User: Which surface of the phage tail assembly protein from Veillonella caviae does this 83-residue minibinder cover?

Target: MAQIIKLTKAINISGEELKEIELDFDSLRGLDLLDAEKEARAAGDESVMLMFSMRYQAAVAAKISVLSYDDVLNLKGNDFTRITNAVATFLMKRG

Starting binder: DRVDEIERELREHAGDLEGASEVIERLLEEVRRNAGTEAIRNILKVVESLHRRIRFVDDPESLRSIVLMALYAADLFREALAQ

The predicted pose of the binder on its target:
Amino acid sequence: MAQIIKLTKAINISGEELKEIELDFDSLRGLDLLDAEKEARAAGDESVMLMFSMRYQAAVAAKISVLSYDDVLNLKGNDFTRITNAVATFLMKRG
Amino acid sequence: DRVDEIERELREHAGDLEGASEVIERLLEEVRRNAGTEAIRNILKVVESLHRRIRFVDDPESLRSIVLMALYAADLFREALAQ
């Protein structure tokens, strides 16, 4: 299922202005979660409970959107929060 | 018990940013008071993060996400207290 997150500050990705970001949770594979863990750890995440980690949530968001990990980290604070919270909700509702 | 009360109040305030923030503060106090084990200290780090994170919430979906994370942390705390 794809979720659309409206940005409060438009961003420019590859020459295209984006006012919203699509998160395609249906495309997510186990390998993507493991890759996201690797990326978050490489970026300095030391969290024991990774599913609560904003760095991990940002890495997952990058796997399922047009944004790179750095693109997610550079979002305006409230937009970053919207994106990472959407991922957090997905991770917790899988049970 | 106090964890059951906190969980009930979190669900009650899932649409009320100020209310949810106050309940998360009480959860933080309870976790701090009981942070004698590594398991509970790890939960403390999560709750401290949620307490900071809620100040950036600007929409109902984000508030619901914070409340869900807080409920999950409260469950982990209850389990850790039982050990």

Advisor: It covers a mostly helical face. The target's Met51, Phe52, Met54 and Met92 offer hydrophobic surface, beside a polar stretch including Gln57, Asn78, Arg82, Thr84 and Asn85. The binder meets it with helices 3 and 4 and the loop between them. All structures and binding effects here are computed, and none is measured.

User: What does the first replacement, Y72V in helix 4, do?

Advisor: It is predicted to improve binding and is kept. Tyrosine touches the target's Met51, Phe52 and Met92; valine gives up Met51 but holds the others. The binder's Asp59 and Leu68 gain contacts, so the smaller side chain may let the helix settle better.

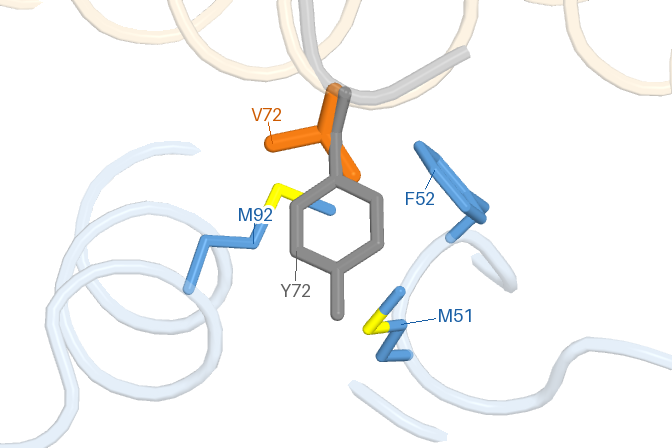
Y72V by target Met51, Phe52 and Met92, with the old side chain gray, the new orange and target residues blue. Each close-up shows one of several predicted models, with close polar atoms joined by dashes; the text goes by what most predictions agree on, which may be fewer bonds.

User: And A73P, next door?

Advisor: It scores far below the best design so far. Proline presses against target Phe52, which alanine only grazes, but the binder's Leu68 loses target Thr89 and Met92. Lacking a backbone amide hydrogen, proline probably distorts helix 4.

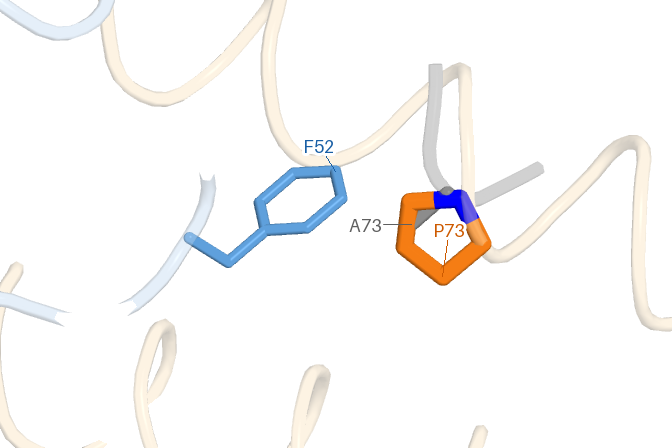
A73P beside target Phe52.

User: How does R53T fare in helix 3?

Advisor: The calculation strongly disfavors it. Arginine hydrogen-bonds to the target's Gln57, Thr84, Asn85 and Phe52 backbone, and lies against Met54. Threonine retains only Met54, apparently too short to reach the polar partners.

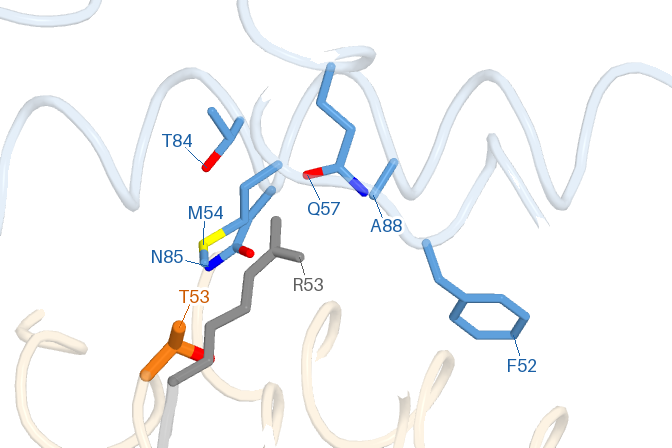
R53T with target Phe52, Met54, Gln57, Thr84 and Asn85.

User: What about L68Y in helix 4?

Advisor: It is inferior by the score. Leucine touches target Thr89, Met92 and Lys93, whereas tyrosine meets only Met92. The flat ring seems to fit this surface less well than a branched aliphatic chain.

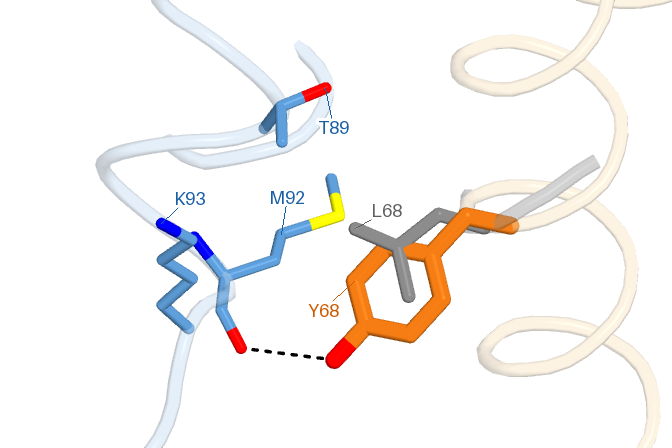
L68Y near target Thr89, Met92 and Lys93.

User: What happens with R53K?

Advisor: This one scores above the best design so far and joins Y72V. Lysine loses the bond to the target's Phe52 backbone, keeps Met54 and the hydrogen bonds to Gln57, Thr84 and Asn85, and adds contact with Thr81. It preserves reach and positive charge, and its smaller tip may fit more easily.

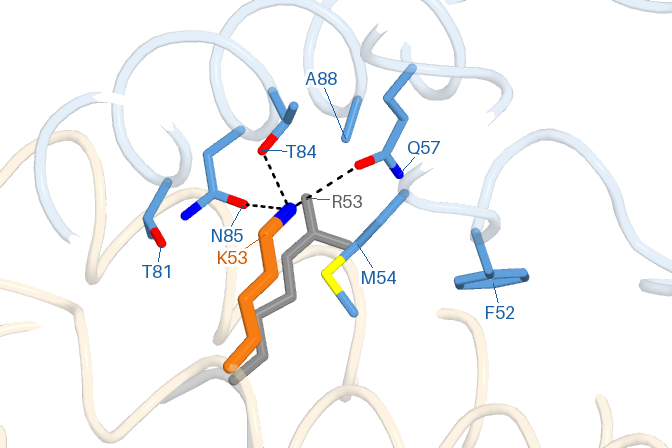
R53K among target Met54, Gln57, Thr81, Thr84 and Asn85.

User: Next is F56H, in helix 3.

Advisor: That is predicted to impair binding. Phenylalanine covers target Gly77 and Thr81, while histidine touches only Gly77. A smaller, more polar ring is probably a poorer cover for this patch.

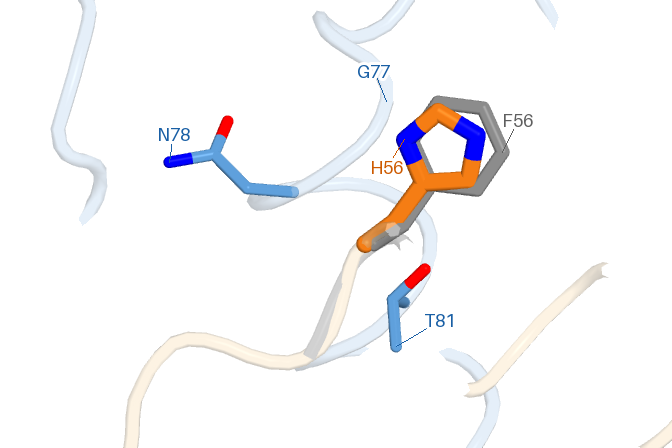
F56H beside target Gly77 and Thr81.

User: How does M69F compare, in helix 4?

Advisor: It is far inferior by the score. Phenylalanine keeps methionine's contacts with target Phe52, Ala88 and Met92 and adds Thr89. However, the binder's Phe56, Ser65 and Leu76 all lose interactions, suggesting that the rigid ring pushes the surrounding interface out of place.

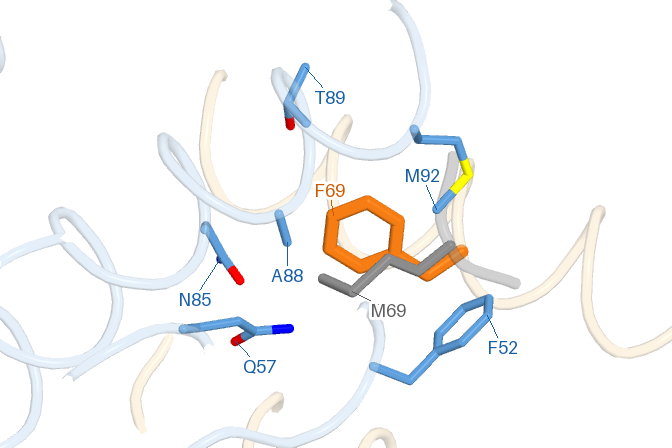
M69F among target Phe52, Ala88, Thr89 and Met92.

User: And S65R, a turn earlier?

Advisor: The calculation disfavors it. Serine hydrogen-bonds to target Thr89 and the Asn85 backbone. Arginine instead bonds to Gln3 and lies along Asn85, Ala86 and Thr89. The binder's Leu68 loses target Met92, and its Met69 loses Phe52, so the added bulk may disturb nearby packing.

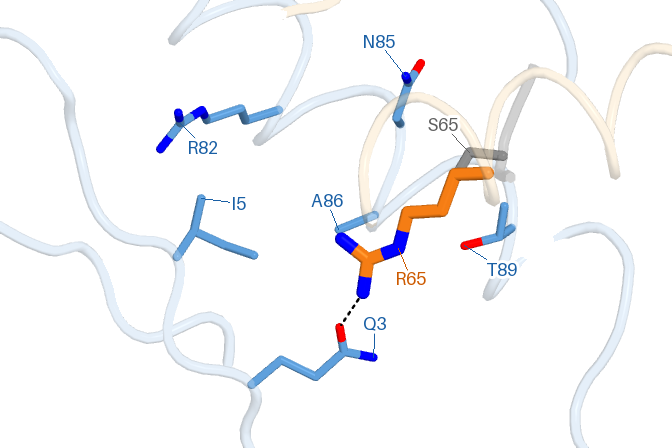
S65R with target Gln3, Asn85, Ala86 and Thr89.

User: What does S62N do in the same helix?

Advisor: It scores below the best design so far. Asparagine still hydrogen-bonds to target Asn85 and now touches Arg82, but the bond from this position's backbone to Asn85 disappears. So does the bond from binder Ser65 to the Asn85 backbone, hinting that space is tight.

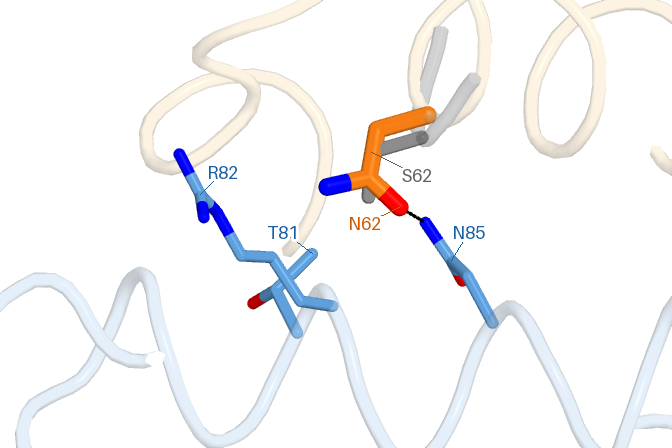
S62N near target Arg82 and Asn85.

User: And S62Q?

Advisor: It is predicted to impair binding greatly. Glutamine makes and loses the same contacts as asparagine, including the link from binder Leu76 to target Phe52, which both lose. Contacts alone don't explain the larger penalty, though extra length could worsen crowding.

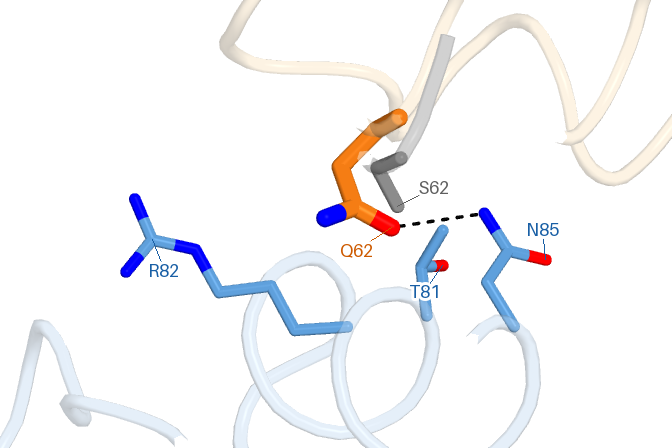
S62Q near target Arg82 and Asn85.

User: How does M69Q turn out?

Advisor: It is superior by the score and is carried forward with Y72V and R53K. Glutamine keeps methionine's contacts with target Ala88 and Met92, and trades Phe52 for a hydrogen bond to Asn85. The binder's Ala73 picks up Phe52, though its Ser62 backbone lets go of Asn85. A flexible chain with a polar tip seems suited to this border between hydrophobic and polar surface.

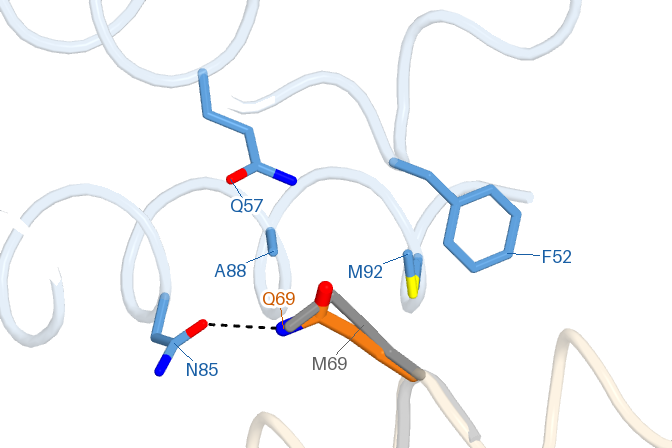
M69Q among target Phe52, Asn85, Ala88 and Met92.

User: What about D59W, in the loop?

Advisor: It scores far below the best design so far. Aspartate rests against target Arg82, a complementary charge. With tryptophan, the prediction cannot place the binder reliably, so its contacts are unknown. Lost charge or added bulk could be responsible.

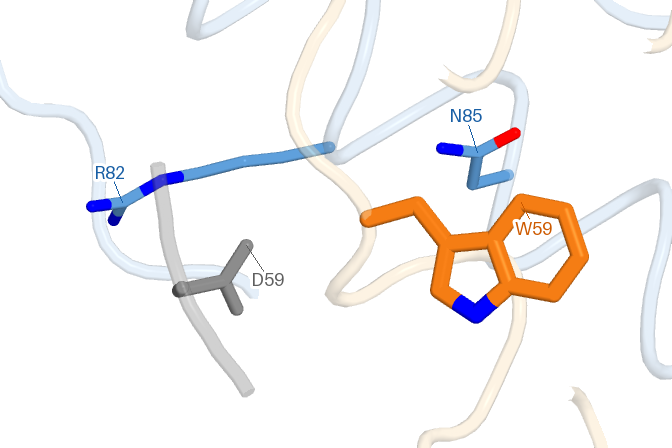
D59W laid onto the earlier design's pose, near target Arg82 and Asn85.

User: What is the result for F56L?

Advisor: It is disfavored by the calculation. Leucine touches target Gly77 and Thr81 just as phenylalanine does, so the contacts leave the drop unexplained. Together with histidine, it suggests a preference for a broad, nonpolar ring.

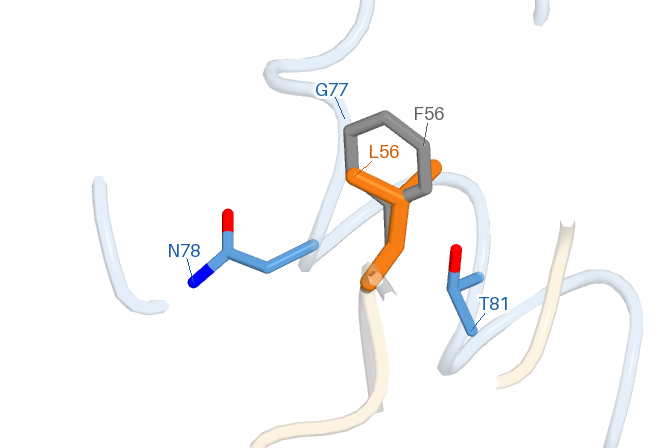
F56L beside target Gly77 and Thr81.

User: And S49W in helix 3?

Advisor: A large impairment of binding is predicted. Tryptophan leans on target Met54, which serine hardly reaches, but the binder's Lys53 loses Thr81 and its hydrogen bonds to Gln57 and Thr84 on the target. The big ring probably displaces that lysine, one turn away.

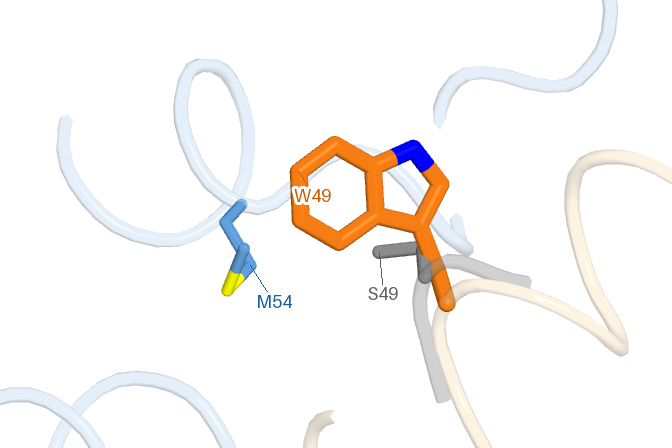
S49W beside target Met54.

User: What does N42I do, earlier in that helix?

Advisor: It scores about level with the best design so far and is not kept. Isoleucine retains asparagine's contact with target Val48 and adds Met49. Extra hydrophobic contact with this target loop appears to count for little.

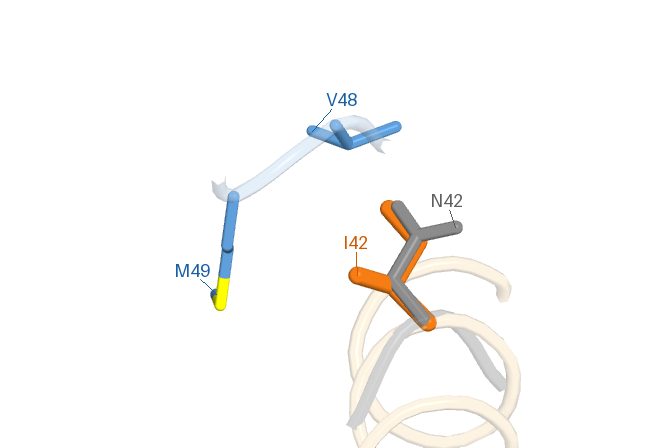
N42I near target Val48 and Met49.

User: How about S49T?

Advisor: Predicted binding is essentially unchanged, so serine stays. Threonine makes firmer contact with target Met54 and, unlike tryptophan, leaves the bonds of binder Lys53 intact. There seems to be room for a methyl group, but no reward.

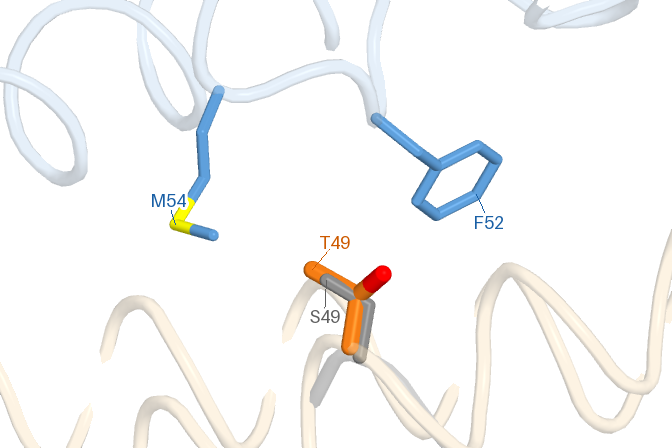
S49T near target Phe52 and Met54.

User: What follows from K53L?

Advisor: It is much inferior by the score. Leucine touches only target Thr81, giving up Met54 and the hydrogen bonds to Gln57, Thr84 and Asn85. As with threonine, the likely problem is the missing long chain with a hydrogen-bond donor at its tip.

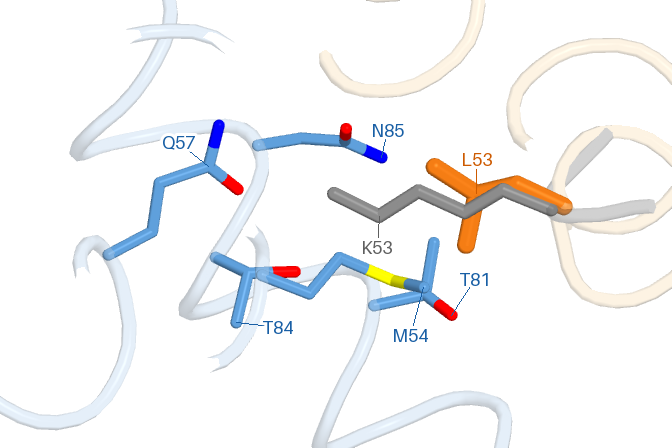
K53L with target Met54, Gln57, Thr81, Thr84 and Asn85.

User: And S65A?

Advisor: The calculation is about neutral on it, and it is not adopted. Alanine still touches target Asn85 but loses serine's hydrogen bonds to Thr89 and the Asn85 backbone. Given the arginine step, small size seems to matter more here than those bonds.

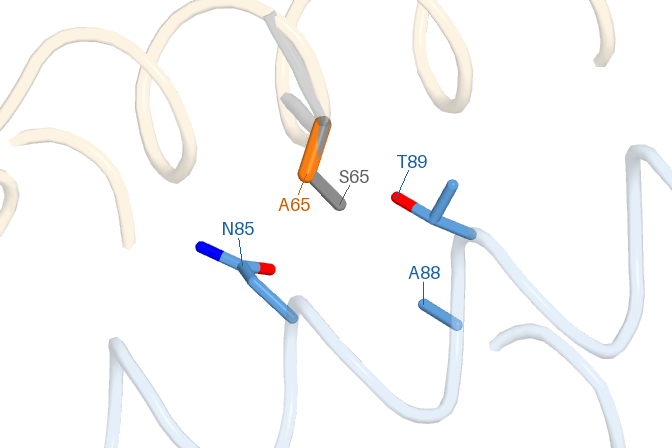
S65A near target Asn85, Ala88 and Thr89.

User: Which design comes out best overall?

Advisor: The one carrying Y72V, R53K and M69Q. It scores far above the start, and its interface is predicted with confidence.

Final binder: DRVDEIERELREHAGDLEGASEVIERLLEEVRRNAGTEAIRNILKVVESLHRKIRFVDDPESLRSIVLQALVAADLFREALAQ

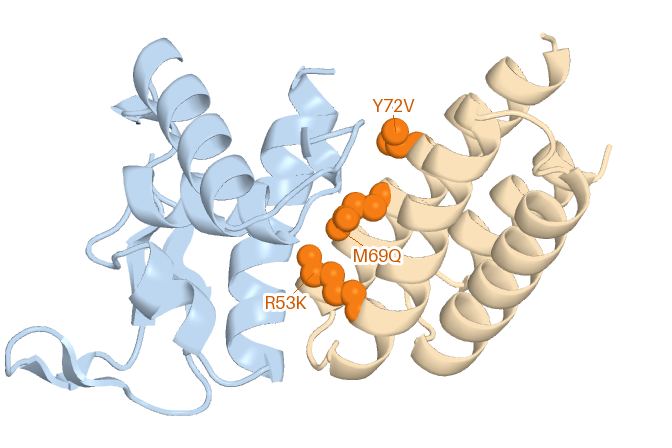
The final complex, target pale blue and binder pale orange, with side chains that differ from the start as orange spheres.

User: So what does this target want from a binder?

Advisor: The predictions favor a long, positively charged donor at binder position 53, best lysine, reaching target Gln57, Thr84 and Asn85. At binder position 69 they favor glutamine, which also bonds to Asn85 while touching Ala88 and Met92.

Around this polar center, they prefer the binder's Phe56 over target Gly77 and Thr81, its Leu68 against Thr89, and its compact Val72 against Phe52 and Met92. Binder positions 49, 62 and 65 do best small, and Asp59 is worth keeping near target Arg82. The binder's Val46 and Leu76 also touch target Phe52, and its Asp58 forms a salt bridge with Arg82, but these are untested.

The predictions argue against proline at binder position 73, short or nonpolar side chains at 53, and bulky rings at 49, 59, 68 or 69. An added contact tends not to pay when neighboring residues lose theirs.